# Side-chain replacements in a minibinder against a tail assembly chaperone

The binder covered a largely helical surface of its target, a tail assembly chaperone, where aromatic and aliphatic side chains formed a hydrophobic patch bordered by charged and polar residues. The 72-residue minibinder laid its first helix across this patch, and its second helix met one edge. All structures, and all gains, losses and ties in binding, were computed rather than measured.

Target sequence: MAVDKPNVNLSLASLEAEVAKPEPFVLALKGGKRITFPDLFDLPADEAGEFFKDLEATGQNDFTFLEKWLSEKDFEAYKAEKIPLRVHAALIQRVMAYYEQTVGKPGEDTASKS

Starting binder sequence: NNEDDENELLSLYIQYSIARFLLRIGEVFLAISSDRADRREYRAIIRIIRRRIRRIQRRYRIVRRRYIANSQ

Each step applied one or two replacements to the current lead, the best design up to that point.

## 1. L10G+L22R

In the binder's first helix, L10 lay against target L85 and R86, and L22 against target F52, L55 and E56. Carrying L10G+L22R, the design was predicted to bind more weakly than the start, which remained the lead. No reliable complex could be modelled. Stripping away one leucine side chain and introducing charge beside hydrophobic residues could each have been responsible.

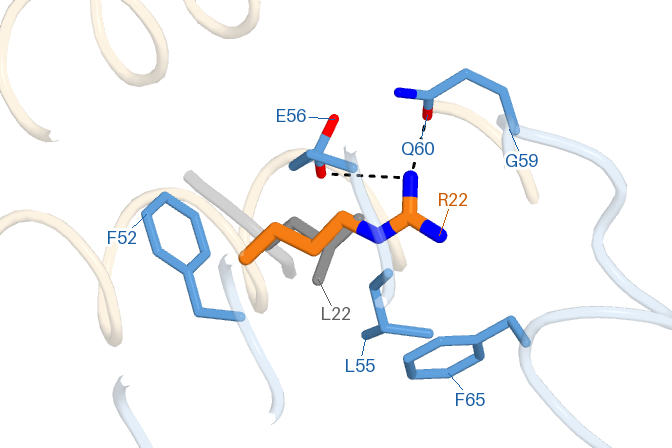
Binder replacement L22R, with the old side chain in gray, the new one in orange, and target residues including F52, L55 and E56 in blue. Only one of the repeated predictions is pictured each time, with dashes for its possible hydrogen bonds; only those that persist from model to model count as bonds in the text.

## 2. Y13S

Binder Y13, in the first helix, rested on target Q93. Y13S improved predicted binding by a wide margin, and the variant became the current lead. The serine only grazed target A89, but binder I14 gained contact with target I92, and binder F29 with target F41. The bulky tyrosine may have kept the helix from settling onto the surface.

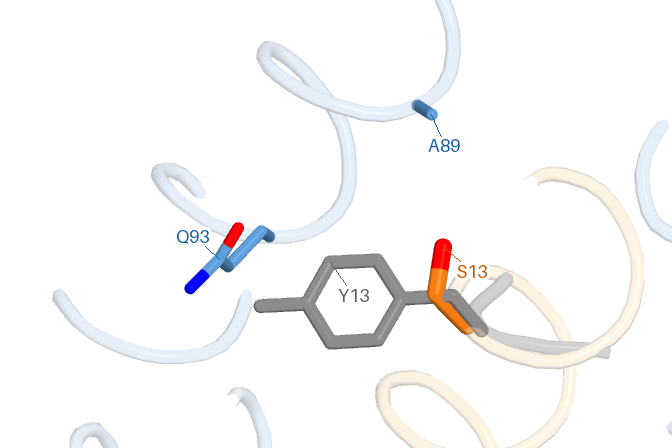
Binder replacement Y13S beside target A89 and Q93.

## 3. R20G

Binder R20, in the first helix, had formed a salt bridge with target E100 at the start but only brushed it in the current lead. The modelled complex bearing R20G was likely looser, and the arginine was kept. Glycine also made only marginal contact with target E100, so the contacts did not explain the loss. Weaker electrostatic attraction or a less stable helix might have contributed.

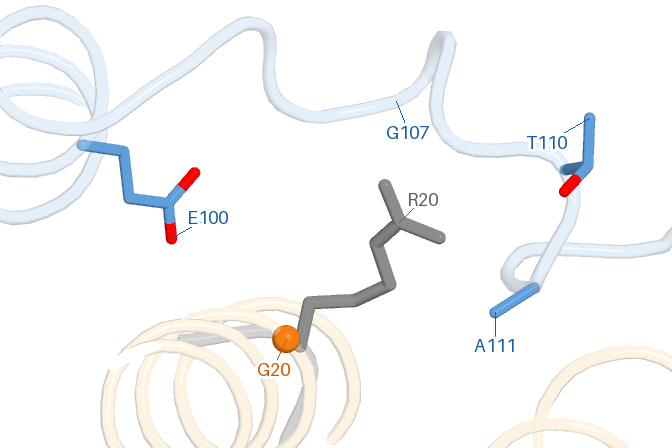
Binder replacement R20G with target E100, G107, T110 and A111.

## 4. S11R+S13T

In the first helix, binder S11 had no lasting target contact, and S13 lightly touched target A89. With S11R+S13T, the binder was expected to bind more readily, and both replacements passed into the current lead. Binder R11 lay against target L85, while binder T13 and S17 both engaged target Q93. Threonine may have been large enough to make contact without the crowding suspected for tyrosine, although its contribution could not be separated from the arginine's.

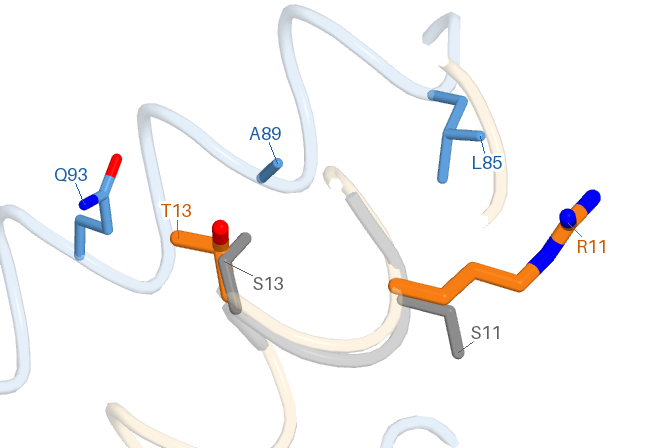
Binder replacements S11R+S13T with target L85, A89 and Q93.

## 5. Q15T+R50Q

Binder Q15, in the first helix, skimmed target Q60, whereas R50, in the second, had no consistent partner on the target. The computed affinity of the Q15T+R50Q variant came out about even with the current lead, which was retained. Binder T15 kept the same faint contact and Q50 formed none, suggesting that both positions were peripheral.

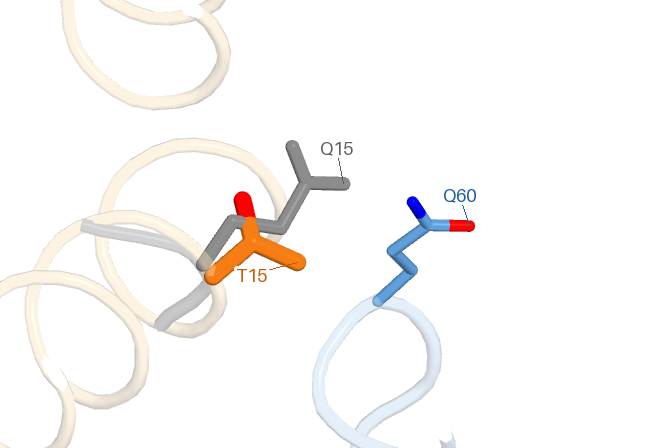
Binder replacement Q15T near target Q60.

## 6. R20L

In the current lead, binder R20 lay along target E100 and formed a salt bridge with it. R20L produced much weaker predicted binding and was set aside. Leucine scarcely reached the glutamate, and binder T13 and S17 lost their hold on target Q93. A nonpolar side chain cannot pair with a carboxylate, which probably made it a poor match for this acidic edge.

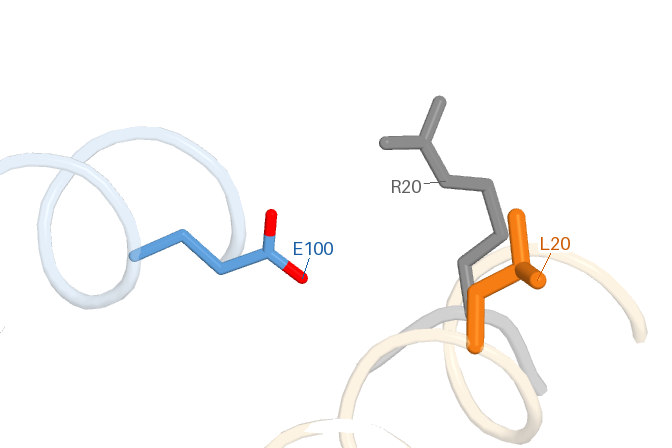
Binder replacement R20L beside target E100.

## 7. R54L

Binder R54 sat in the second helix without a persistent target contact. Carrying R54L, the design was predicted to bind much like the current lead, which stayed in place. Leucine made no stable contact either, so the charge at this position appeared to matter little to the interface.

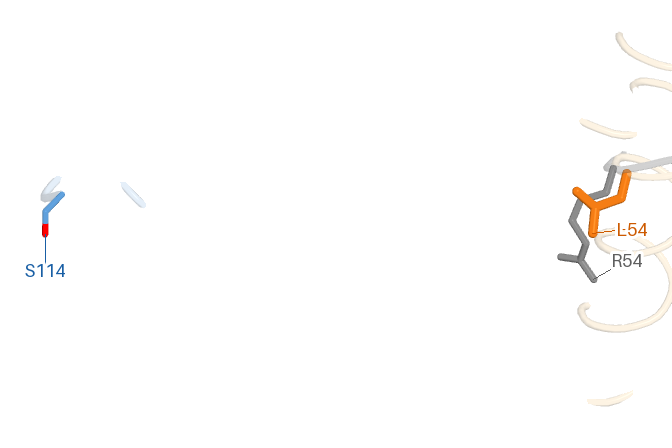
Binder replacement R54L with target S114.

## 8. S17D+I62R

Binder S17, in the first helix, nestled against target Q93 and M96, while I62, in the second, had no regular target contact. S17D+I62R sharply worsened computed binding and was not adopted. Binder D17 only brushed the serine's former partners, R62 remained unengaged, and T13 parted from target Q93. The cost of desolvating a carboxylate beside a methionine was a plausible cause, though an effect of the second replacement could not be excluded.

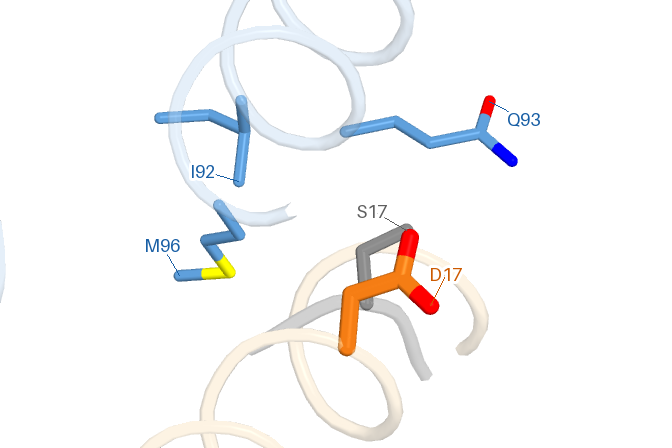
Binder replacement S17D with target I92, Q93 and M96.

## 9. I14Y

Binder I14, in the first helix, fitted among target D62, A89 and I92. The complex bearing I14Y was predicted to be far looser than that of the current lead, so isoleucine stayed. The variant could not be placed on the target with confidence. A long, rigid phenol side chain probably exceeded the space available to the compact isoleucine.

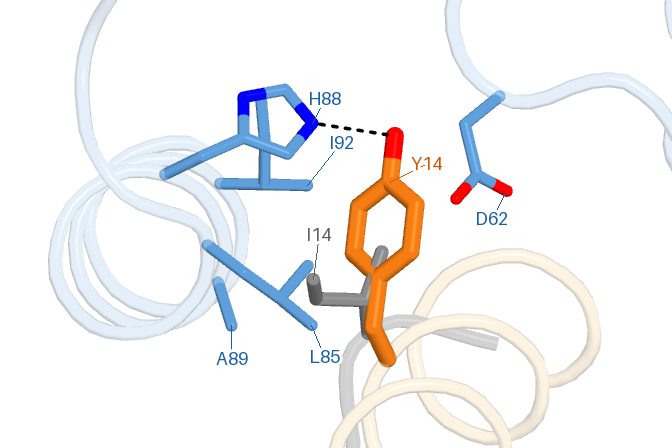
Binder replacement I14Y among target D62, L85, H88, A89 and I92.

## 10. F21K

Binder F21, in the first helix, contacted target F65, W69, M96 and Y99 and made a backbone hydrogen bond to target E100. With F21K, the binder was expected to bind far less readily, and the lead was unchanged. No dependable bound arrangement emerged. Lysine would presumably have had to bury its charge in a hydrophobic pocket that it filled poorly.

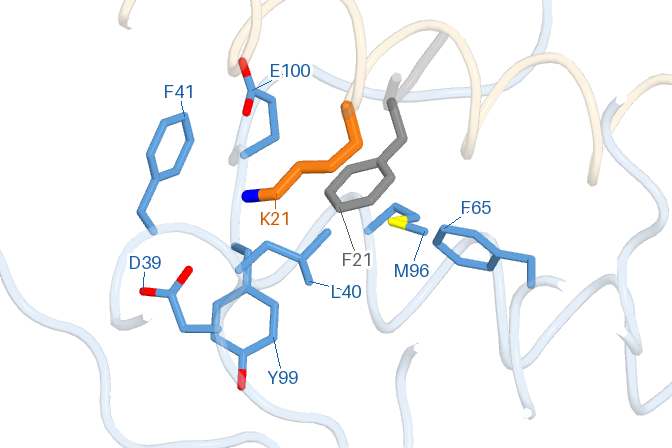
Binder replacement F21K with target residues including F65, M96, Y99 and E100.

## 11. R52M

From the second helix, binder R52 formed a salt bridge with target E56 and leaned on target Q60. The predicted affinity of the R52M variant came out far behind the current lead, and it was dropped. Methionine met target L55 and G59 instead, while binder S17 lost contact with target Q93 and M96. The new packing apparently could not make up for the missing ion pair.

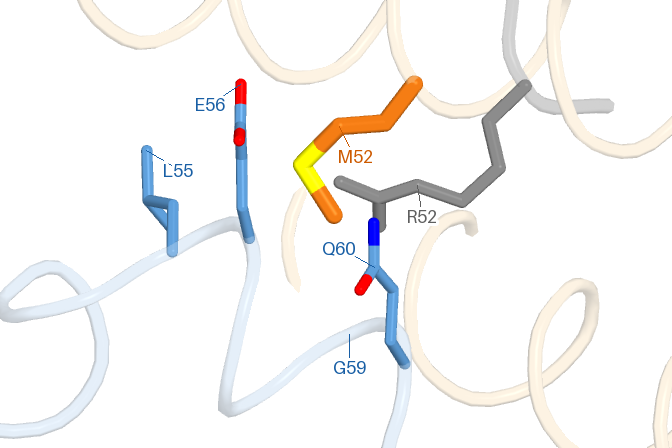
Binder replacement R52M with target L55, E56, G59 and Q60.

## 12. R20P

This step placed proline at binder R20, the salt-bridge partner of target E100. What R20P produced was much weaker modelled binding, and it was not carried forward. Proline held no stable target contact, and although binder R24 took over the salt bridge, binder F21 lost contact with target F65. Proline lacks a backbone amide hydrogen and may have distorted the first helix beyond what a substitute ion pair could offset.

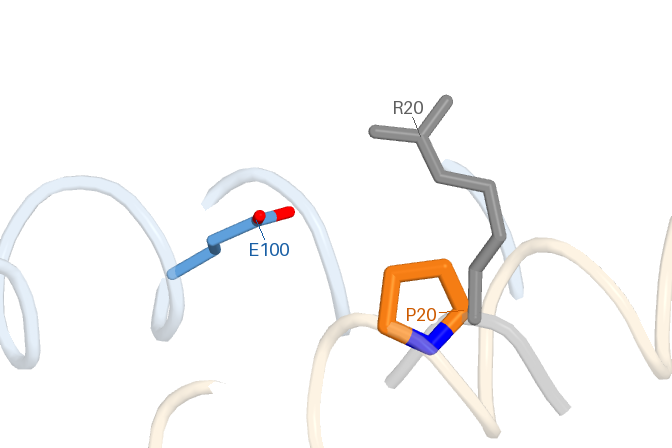
Binder replacement R20P near target E100.

## 13. F21L+E27Q

Binder F21 occupied the pocket formed by target F65, W69, M96 and Y99, while E27, further along the first helix, had no steady partner on the target. Carrying F21L+E27Q, the design was predicted to bind about as well as the current lead and did not displace it. Binder L21 contacted target M96, Y99 and E100, Q27 stayed unengaged, and binder I18 gained contact with target M96. Given the result with lysine, hydrophobic character seemed more important here than an aromatic ring, although leucine was not tested alone.

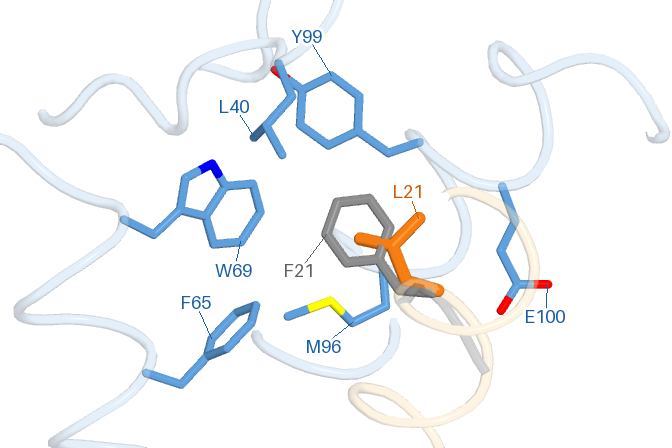
Binder replacement F21L among target L40, F65, W69, M96, Y99 and E100.

## 14. L10Y+F29W

Toward opposite ends of the first helix, binder L10 touched target L85, R86 and A89, and binder F29 touched target F41, A48, G49 and F52. L10Y+F29W greatly worsened predicted binding, and neither replacement was kept. Tyrosine retained the leucine's partners, but the salt bridge between binder E6 and target R86 disappeared. Tryptophan exchanged target F41 and G49 for L43 and A45. Extra bulk at either end may have shifted the helix.

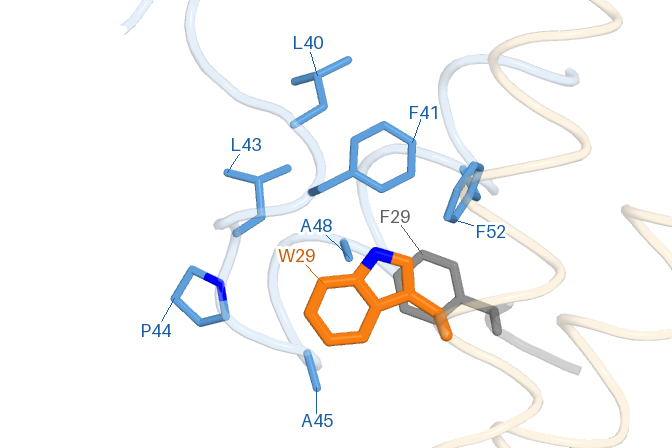
Binder replacement F29W with target residues including F41, L43, A45, A48 and F52.

## 15. L22F+I45V

Binder L22, in the first helix, sat against target F52, L55, E56 and F65, and binder I45, in the second, against target F52 and E56. The modelled complex bearing L22F+I45V was likely much looser, leaving the lead as it was. Both new residues lost contact with target E56, and binder S17 separated from target Q93 and M96. Enlarging one side chain while shortening the other probably upset a close fit, but their shares were unresolved.

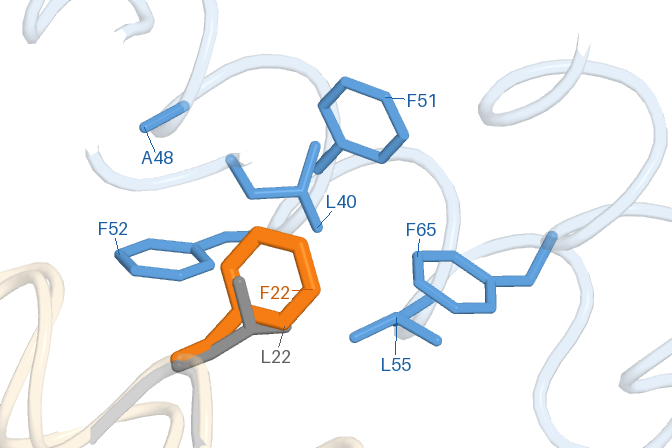
Binder replacement L22F, with the old binder overlaid on the new pose, near target residues including F52, L55 and F65.

## 16. I25L

Binder I25, in the first helix, rested on target L40, F41 and F52. With I25L, the binder was expected to bind less readily, so isoleucine was retained. Leucine reached the same residues, but packing elsewhere was rearranged: binder F21 gained target L40 and F41, while binder S17 lost target M96 and binder I18 lost target G59. Because the two side chains are isomers, the loss probably reflected shape more than hydrophobicity.

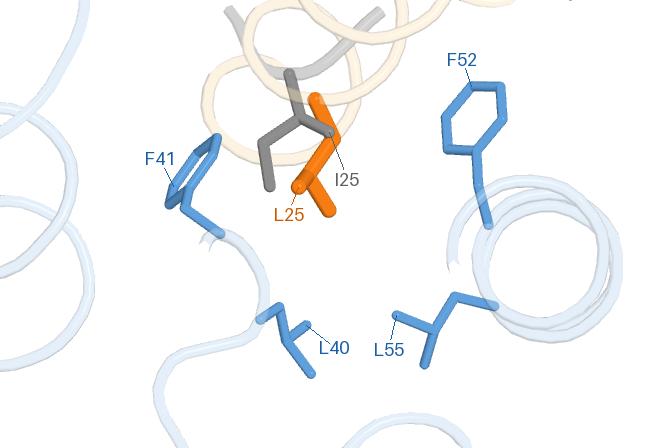
Binder replacement I25L with target L40, F41, F52 and L55.

## 17. F21E+Y42A

Binder F21 filled the pocket lined by target F65, W69, M96 and Y99, and binder Y42, in the second helix, lay on target F52 and K53. The computed affinity of the F21E+Y42A variant came out far behind the current lead, and the pair was discarded. Its position on the target was uncertain. Charge in the pocket was a likely cause, as with lysine, though removing the tyrosine ring may also have mattered.

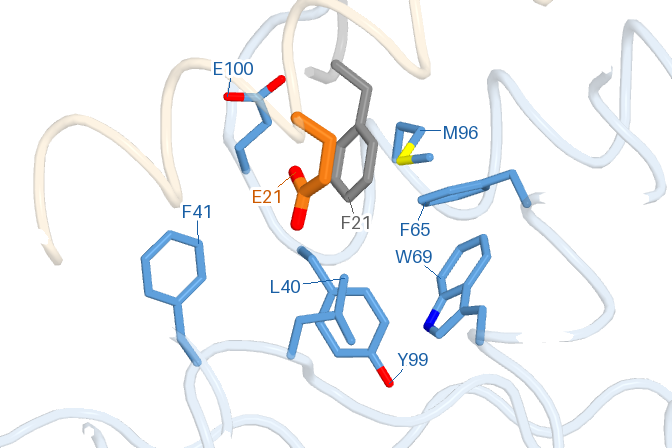
Binder replacement F21E with target residues including F65, W69, M96 and Y99.

## 18. R52Y

Tyrosine was introduced at binder R52, which paired with target E56 and touched target Q60. R52Y produced much weaker predicted binding, and the lead stood. The tyrosine lay against target G59 and Q60 and hydrogen-bonded to the G59 backbone, but the salt bridge was gone. As with methionine, neutral contacts seemed an inadequate substitute for positive charge.

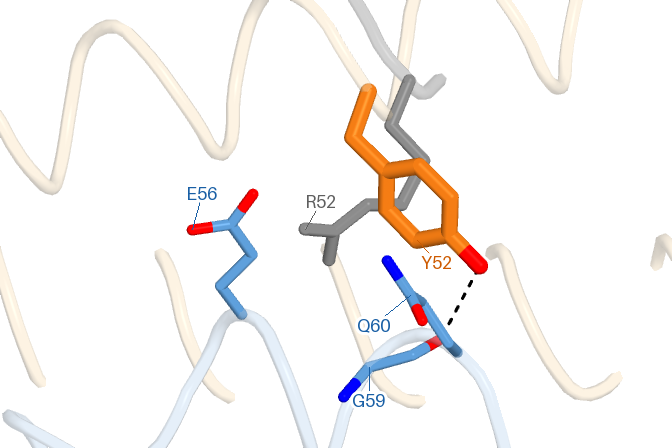
Binder replacement R52Y with target E56, G59 and Q60.

## The resulting design and what the target favored

The best design overall came from step 4 and differed from the start by S11R+Y13T, with position 13 having passed through serine. Its predicted binding was far better than that of the start, and its interface was modelled with confidence.

Final binder sequence: NNEDDENELLRLTIQYSIARFLLRIGEVFLAISSDRADRREYRAIIRIIRRRIRRIQRRYRIVRRRYIANSQ

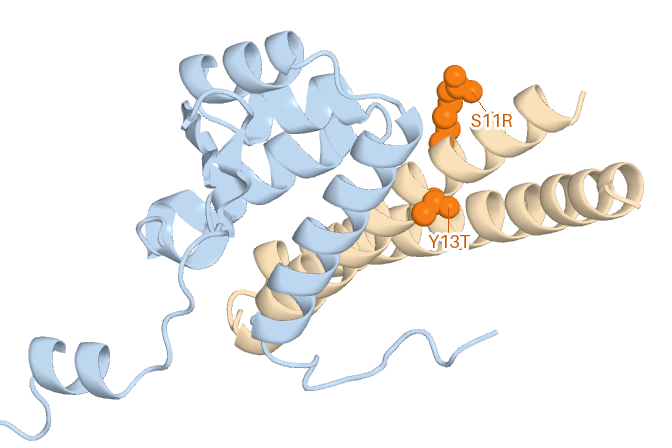
The whole final complex, with the target in pale blue, the binder in pale orange, and the side chains changed by S11R+Y13T as orange spheres.

The predictions favored a closely fitted hydrophobic face on the binder's first helix, made of L10, I14, I18, F21, L22, I25 and F29 and supported by Y42, I45 and I49 on the second. Isoleucine was preferred to tyrosine at binder position 14 and to leucine at 25. Position 21 called for a nonpolar side chain, with leucine apparently tolerated in place of phenylalanine. Facing target Q93, the better designs carried small, neutral polar residues: serine or threonine at binder position 13 and serine at 17. At the acidic margins, the predictions favored arginine at binder positions 20 and 52, opposite target E100 and E56. Binder positions 15, 27, 50 and 54 appeared tolerant of the replacements tried.

The predictions argued against tyrosine at binder positions 13 and 14, charge at 21, proline within the contact helix, and loss of either salt-bridging arginine. Less certainly, because the evidence came from paired replacements, they also disfavored charge at 17 or 22, glycine at 10, and larger aromatic side chains at 10, 22 or 29.